# Side-chain swaps in an antibody Fv against NIF3

The target was NGG1p interacting factor NIF3 from Gammaproteobacteria, possibly a single domain of the protein.

Target sequence: MLKLVIFIPKTHSDQLKERLWEAGLGKQGKYENCAFTSDGIGSFKPLEGANPTIGNNFDFEKVEEHRVEMLCEEKLKEIAISTIKKYHPYEEPAYEFYKIYT

Starting Fv: VH: EVQLVQSGAEVKEPGSSVKVSCKASGGSSNIKAVSWVRQAPGQGLEWMGVIFIAFGTANYAQKFQGRVTITADESTTTVYMELSSLRSDDTALYYCARNKDLPIFPGGHHKFLDPWGQGTLVTVSS VL: AIRMTQSPSSLSASVGDRVTITCRASQSIGSSLNWYQQKPGKAPKVLIYGATTLQSGVPSRFSGSGSGTDFTLTISRLQPEDFATYYCQQTYSDETSFGGGTKVEIK

The predicted pose of the binder on its target:
Amino acid sequence: MLKLVIFIPKTHSDQLKERLWEAGLGKQGKYENCAFTSDGIGSFKPLEGANPTIGNNFDFEKVEEHRVEMLCEEKLKEIAISTIKKYHPYEEPAYEFYKIYT
Amino acid sequence: EVQLVQSGAEVKEPGSSVKVSCKASGGSSNIKAVSWVRQAPGQGLEWMGVIFIAFGTANYAQKFQGRVTITADESTTTVYMELSSLRSDDTALYYCARNKDLPIFPGGHHKFLDPWGQGTLVTVSS
Amino acid sequence: AIRMTQSPSSLSASVGDRVTITCRASQSIGSSLNWYQQKPGKAPKVLIYGATTLQSGVPSRFSGSGSGTDFTLTISRLQPEDFATYYCQQTYSDETSFGGGTKVEIK
């Protein structure tokens, strides 16, 4: 069993979840359309090549995106990837799969 | 390399509508979203809205809500902007531009407009 | 929409000068700020995205700084091809917006 994690703009998370559910993801026992959606705060520090006049810095940024979690049977991994690449509003979407024990 | 080619200049009467096209060509790009930006003569840039092509959904700047409709034809890779109830202060150069996104970290992306179309002059007679 | 205030609206400078242009957001936008260059009769081109990152092919004399509400574009040694109008853009909110522009003219 895999856990799919996707980062997606809030305005599109429901629409992408719907397409992933149609592809067969998010099924648990007698329930379908299962997902967990959360907000977050990201952080990053620019490295060399940043403007030296900036001085410092470790940036905190409130993320305008949802972190969506959904169960994915391993046989559905490639279908999930193609669904994300088709319907995600970004050209380079951020997503990952974790192997889990349930 | 992606290029955006827009339809030609138009002269319009007050109260009419205009529909400007923007066709993507070239490269192996995966265009997901296109914005429309206008520039009145001697003025700055004004974002009008964006279309997300896969769902055919658009978001509009509040100023243009109710007058602008942005649509896409995915089969031809063409985006359209229609502005209704034209006034003389709608005289402007209208640009389409590809929304780019580059990942920073999980859940973080830089967003900007690149490339831009050549622009379409819409003149509304006074 | 988030209001972007750009200053100055115009400036005159000579080749070789150091030029600074500022952009202020009406609320914190983190690092979600871009800079564009527009020459007469041409579409804008992105110079800098994410406040500080140079777009590929942009000369290193261009640099961006700032976060939160206050941002600066700097041209360290102005060249003849740099006489143009410069715009900042916030991409923090879904309704993106541009600053009013800064025209850089020959002195």

Numbering is sequential along each chain; binder residues carry VH or VL, and unprefixed residues belong to the target. The site spanned helical residues around Q15 and Y87, the H88–P93 loop, and strand residues including F7 and F44. Every structure and binding outcome here came from computation rather than experiment.

## VH D101->I + VH H109->Y + VL S31->G

This design was predicted to bind worse than the start. In CDR-H3, isoleucine lost the aspartate's hydrogen bonds to the E91 and E92 backbone, while tyrosine traded a bond to the E92 backbone for contact with E65. In CDR-L1, glycine gave up the bond to E61. The swaps' separate costs were unresolved.

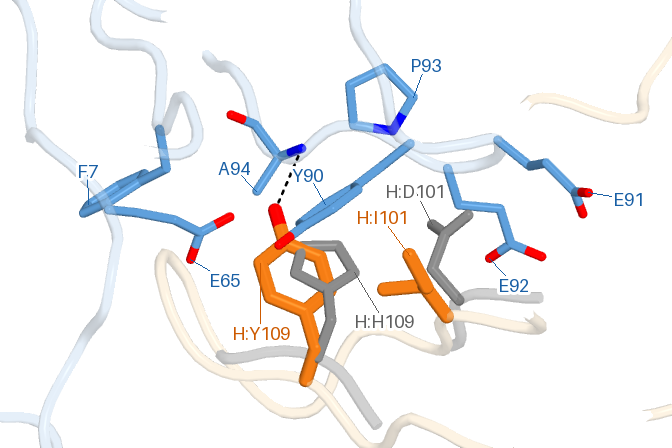
VH H109->Y and VH D101->I near E65 and Y90–E92, with old side chains gray, new ones orange and target residues blue. Dashes in these pictures mark polar contacts in a single prediction; some don't hold up in repeat predictions, and the text doesn't count them.

## VH A54->N + VH D101->M + VL Y92->D

Predicted affinity was far lower. Methionine touched Y90, but its side chain could not replace the aspartate's hydrogen bonds. Asparagine in CDR-H2 only grazed Y87, where alanine had nestled, and the CDR-L3 swap removed faint contacts with K62 and E64.

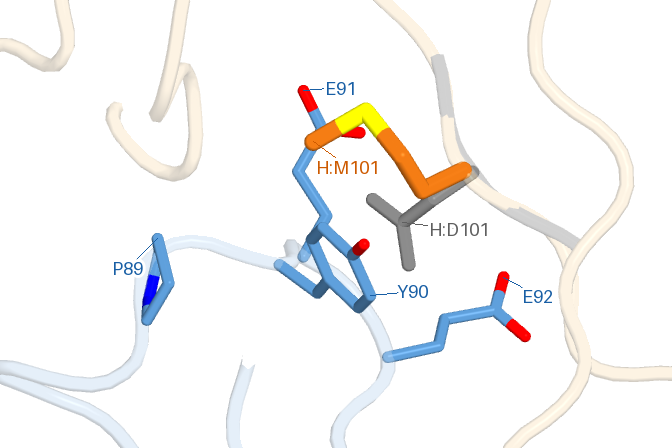
VH D101->M beside P89–E92.

## VH K32->W + VH F52->L + VH K111->I

These swaps came out far behind in the prediction. In CDR-H1, lysine had hydrogen-bonded to the K85 and K86 backbone, plausibly capping the helix end; tryptophan bonded to the H88 and P89 backbone instead. Leucine in CDR-H2 kept H12 but lost P89, isoleucine in CDR-H3 retained Y90, and the Fv repositioned.

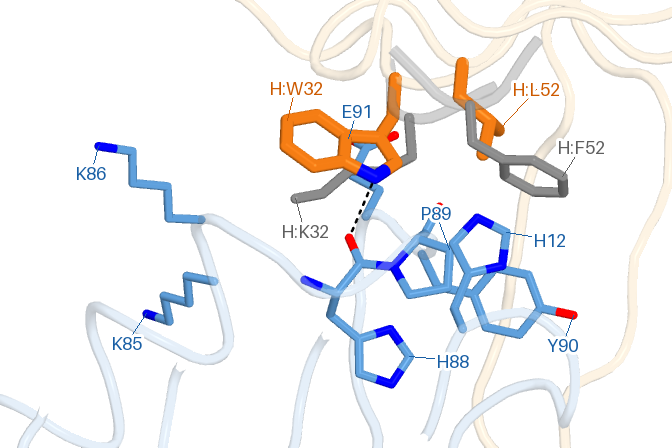
VH K32->W and VH F52->L near H12, K85, K86 and H88–E91.

## VH K111->R

This CDR-H3 swap was predicted to be neutral and was not kept. Arginine lay against Y90 as lysine had, suggesting that either long, positive side chain suited the ring.

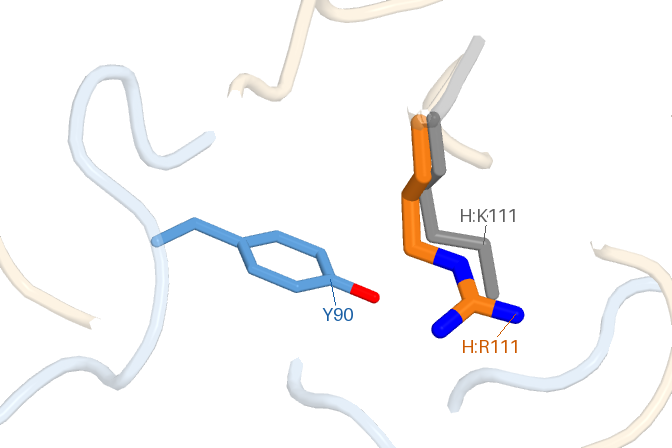
VH K111->R beside Y90.

## VH F52->W + VH F55->S + VH P103->Y

The combination was predicted to weaken binding. Tryptophan preserved contact with H12 and P89, but serine merely brushed Q15 where the CDR-H2 phenylalanine had covered H12, Q15, R19 and Y87. Tyrosine in CDR-H3 met A94 instead of E92, and the binding orientation changed.

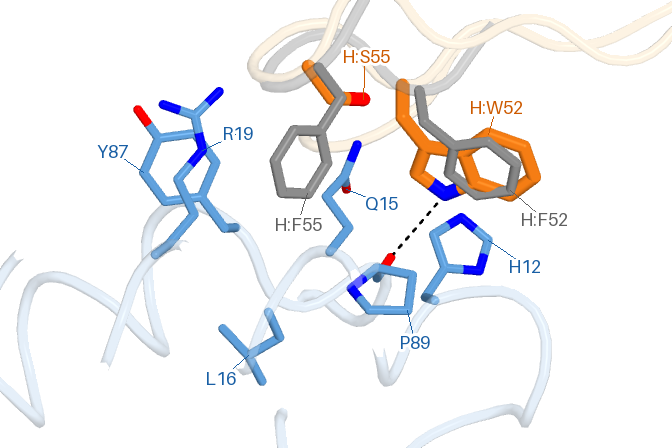
VH F55->S and VH F52->W near H12, Q15, R19, Y87 and P89.

## VH F55->A

Alanine alone was predicted to bind worse. Its backbone hydrogen-bonded to Q15, but the ring's contacts with H12, Q15, R19 and Y87 disappeared. This helical surface apparently favored a large hydrophobic side chain.

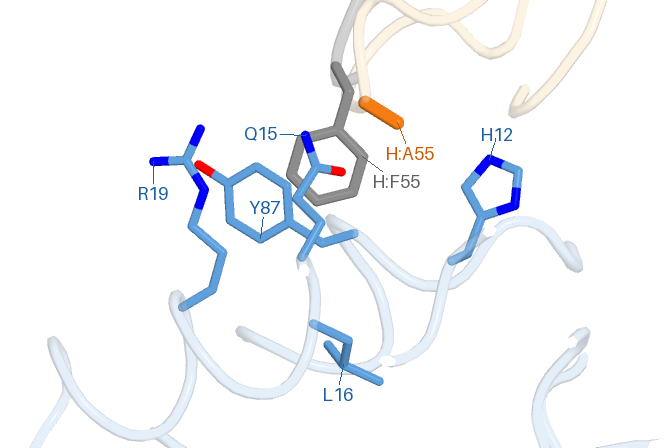
VH F55->A facing H12, Q15, R19 and Y87.

## VL S31->P

Proline was predicted to strengthen binding, and this became the best design so far. The CDR-L1 serine's hydrogen bond to E61 gave way to contact with F44, F58 and F60. Proline's nonpolar ring probably suited this aromatic cluster, which glycine had not engaged. VH K100 also gained a salt bridge with E91.

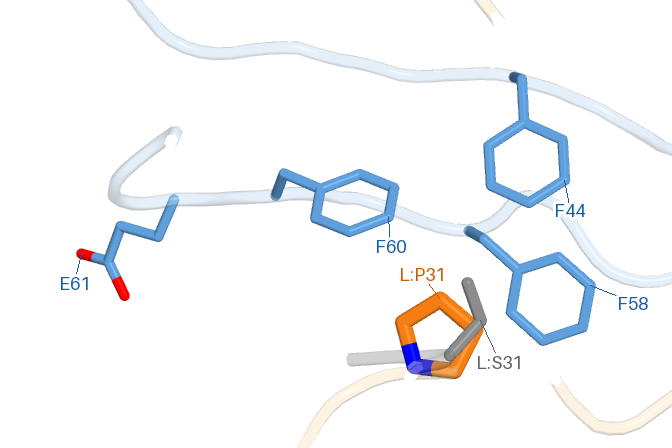
VL S31->P near F44, F58, F60 and E61.

## VH D101->G

Compared with the proline-bearing design, predicted affinity was lower. Glycine lost the hydrogen bonds to the E91 and E92 backbone and scarcely reached Y90. VH I104 also left F44 and VH F105 left G42, suggesting that the aspartate helped position CDR-H3.

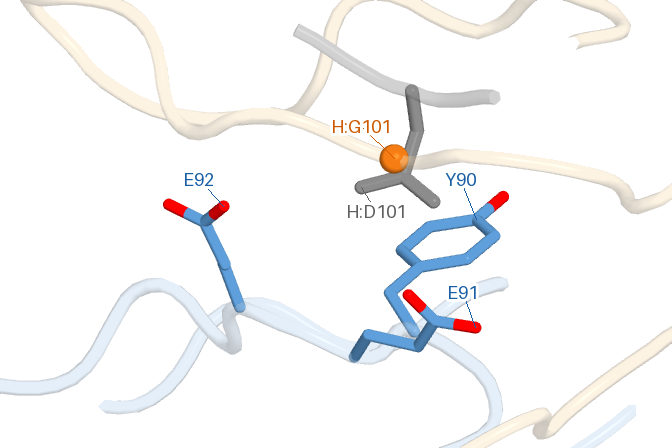
VH D101->G beside Y90–E92.

## VH N30->R + VH A54->N + VH F105->K

Together these were predicted to be deleterious. Arginine in CDR-H1 lost a hydrogen bond to the E91 backbone, and asparagine lost alanine's contact with Y87. The CDR-H3 phenylalanine had rested across G42–F44, F60 and V63; lysine instead paired with E96 as the Fv moved. That salt bridge apparently did not offset the combined losses.

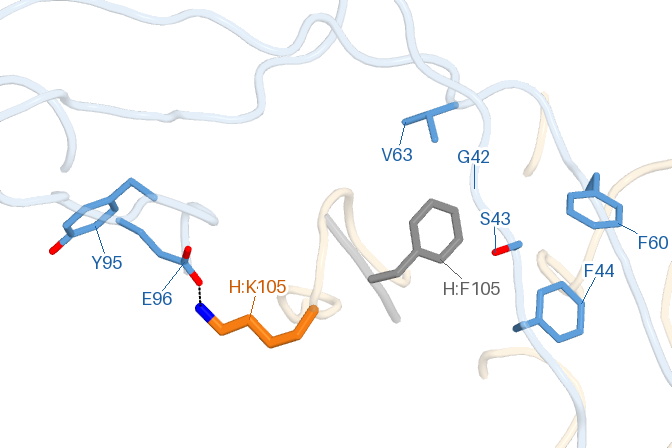
VH F105->K near G42–F44, F60, V63 and E96.

## VH F55->H + VH F105->Q + VL D94->N

This design was predicted to bind far worse. Histidine hydrogen-bonded to Q15 and the Y87 backbone but lost R19, while glutamine abandoned the hydrophobic patch around F44. Asparagine removed a CDR-L3 negative charge near E64. The Fv sat differently, and replacing both phenylalanines with polar residues probably outweighed any electrostatic relief.

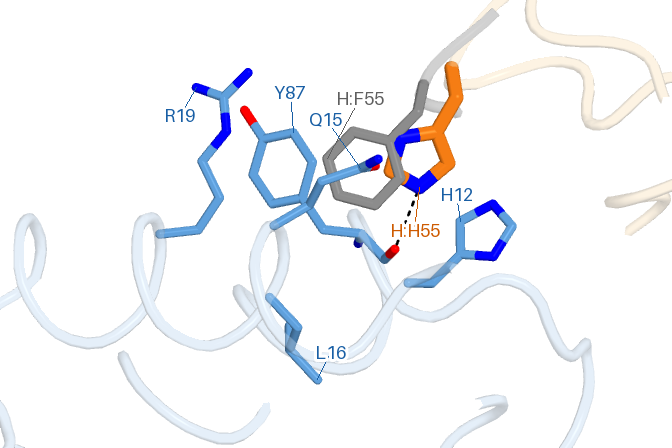
VH F55->H facing H12, Q15, R19 and Y87.

## VH N99->R

Arginine came out behind in the prediction. Like the original CDR-H3 asparagine, it made only glancing contact, but VH K100 and VH D101 lost their respective salt bridge and packing with E91. The bulkier residue may have disturbed its neighbors.

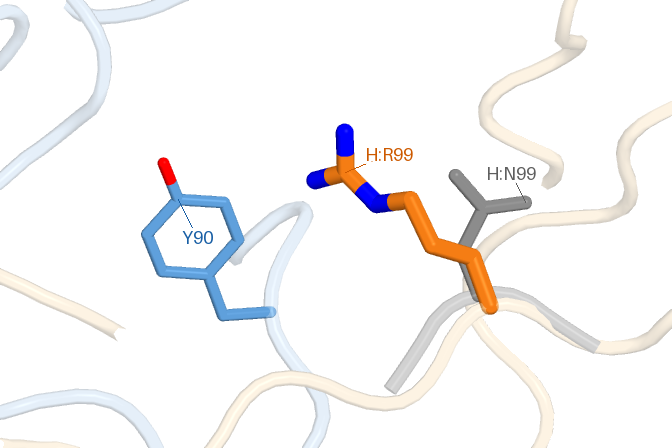
VH N99->R near Y90.

## VH K100->R

Predicted affinity was essentially unchanged, so lysine stayed. Arginine preserved the CDR-H3 salt bridge with E91, consistent with either positive group serving here.

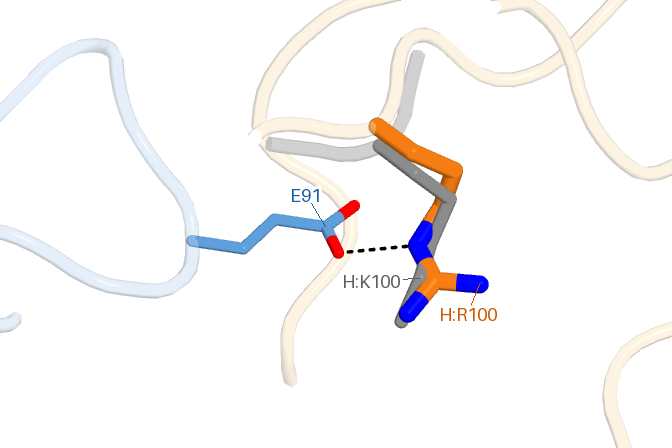
VH K100->R beside E91.

## VH G107->S + VH H110->T + VL T53->D

These swaps were predicted to weaken binding greatly. Serine pressed against F7, while threonine and the CDR-L2 aspartate lost marginal contacts with F44 and N51, respectively. The Fv shifted, pulling VH F105 away from G42 and F44. CDR-H3 may have needed glycine's flexibility, although no design isolated that swap.

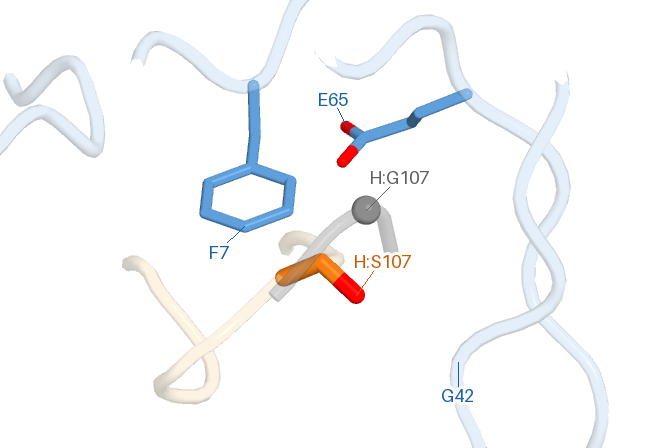
VH G107->S near F7, G42 and E65.

## VH N99->H + VH D101->Y + VH H110->W

The prediction placed this CDR-H3 variant behind the best design so far. Histidine made no stable contact, and tyrosine kept Y90 without the aspartate's hydrogen bonds. Tryptophan settled against F44 while VL P31 lost it, so the two may have competed for that ring.

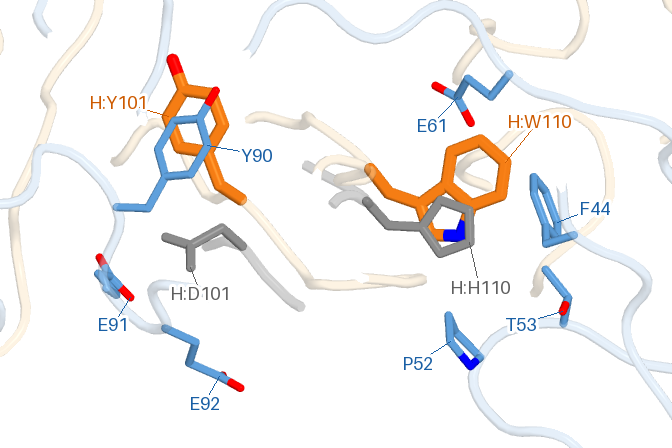
VH D101->Y and VH H110->W near F44 and Y90–E92.

## VH L102->E + VL T52->S + VL D94->E

This design came out ahead in the prediction and became the best design so far, carrying all three swaps forward. The CDR-H3 glutamate skimmed E92 as leucine had, and the CDR-L2 serine preserved a backbone hydrogen bond to N51. In CDR-L3, glutamate lay near T11, whereas aspartate had been close to E64. Reduced repulsion may have helped, but the contacts did not clearly explain the gain.

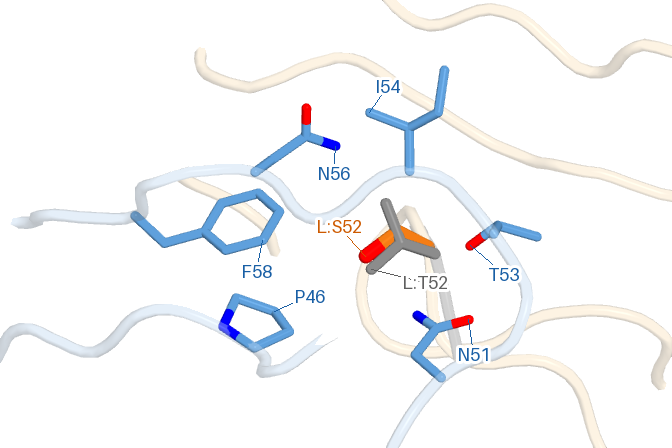
VL T52->S near N51, T53 and F58.

## VH F55->Q + VH D101->M + VH P106->W

Against that updated design, predicted affinity was much lower. Glutamine replaced the ring's broad contact with a hydrogen bond to the Y87 backbone, and methionine lost the bonds to the E91 and E92 backbone. Tryptophan in CDR-H3 kept F7 and bonded to E96, but the Fv moved and VH F105 lost G42 and F60.

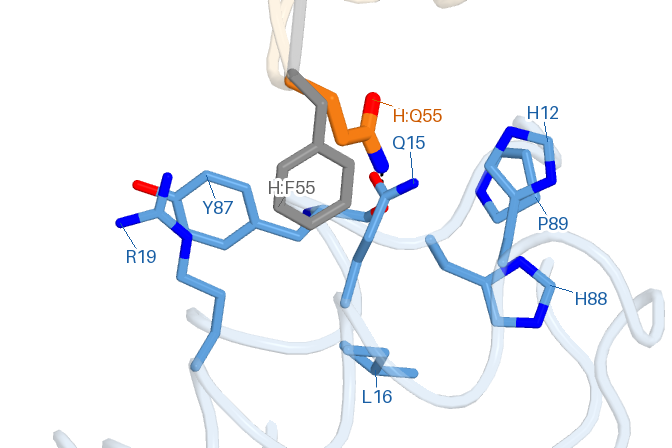
VH F55->Q near H12, Q15, R19 and Y87.

## VH D101->M

On its own, methionine was predicted to be deleterious. It retained Y90 and removed a negative charge near E91, but lost the hydrogen bonds to the E91 and E92 backbone; VH K111 also left Y90. As the other replacements here had suggested, aspartate's bonds seemed to outweigh its charge penalty.

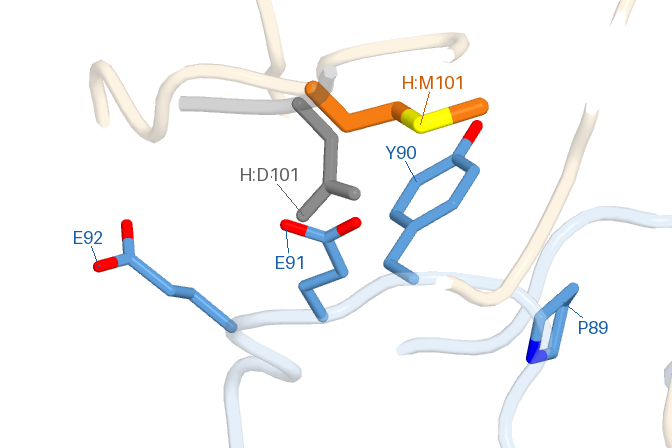
VH D101->M beside P89–E92.

## The resulting Fv

The best design overall combined VL S31->P + VH L102->E + VL T52->S + VL D94->E. It was predicted to bind better than the start, with a confidently modelled interface.

Final sequence: VH: EVQLVQSGAEVKEPGSSVKVSCKASGGSSNIKAVSWVRQAPGQGLEWMGVIFIAFGTANYAQKFQGRVTITADESTTTVYMELSSLRSDDTALYYCARNKDEPIFPGGHHKFLDPWGQGTLVTVSS VL: AIRMTQSPSSLSASVGDRVTITCRASQSIGPSLNWYQQKPGKAPKVLIYGASTLQSGVPSRFSGSGSGTDFTLTISRLQPEDFATYYCQQTYSEETSFGGGTKVEIK

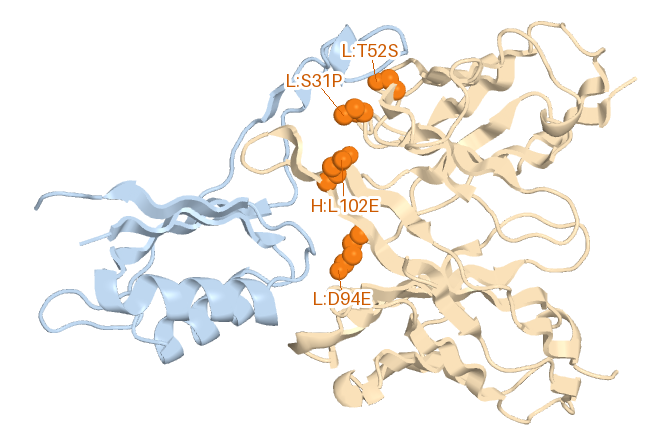
The final complex, with the target pale blue, the binder pale orange and side chains differing from the start as orange spheres.

## What the predictions favored

The predictions favored a short hydrogen-bond acceptor, aspartate, at VH 101 against the E91–E92 backbone; phenylalanine at VH 55 across H12, Q15, R19 and Y87; and nonpolar proline at VL 31 against F44, F58 and F60. Single swaps supported each preference. Lysine and arginine served about equally at VH 100 and VH 111.

Evidence from combined swaps, and therefore less certain, favored retaining phenylalanine at VH 105 on the F44 patch, lysine at VH 32 by the helix end, small alanine at VH 54 and glycine at VH 107. The changes to avoid were removing the VH 101 carboxylate, substituting small or polar residues for VH F55 or VH F105, and adding bulk at VH 99.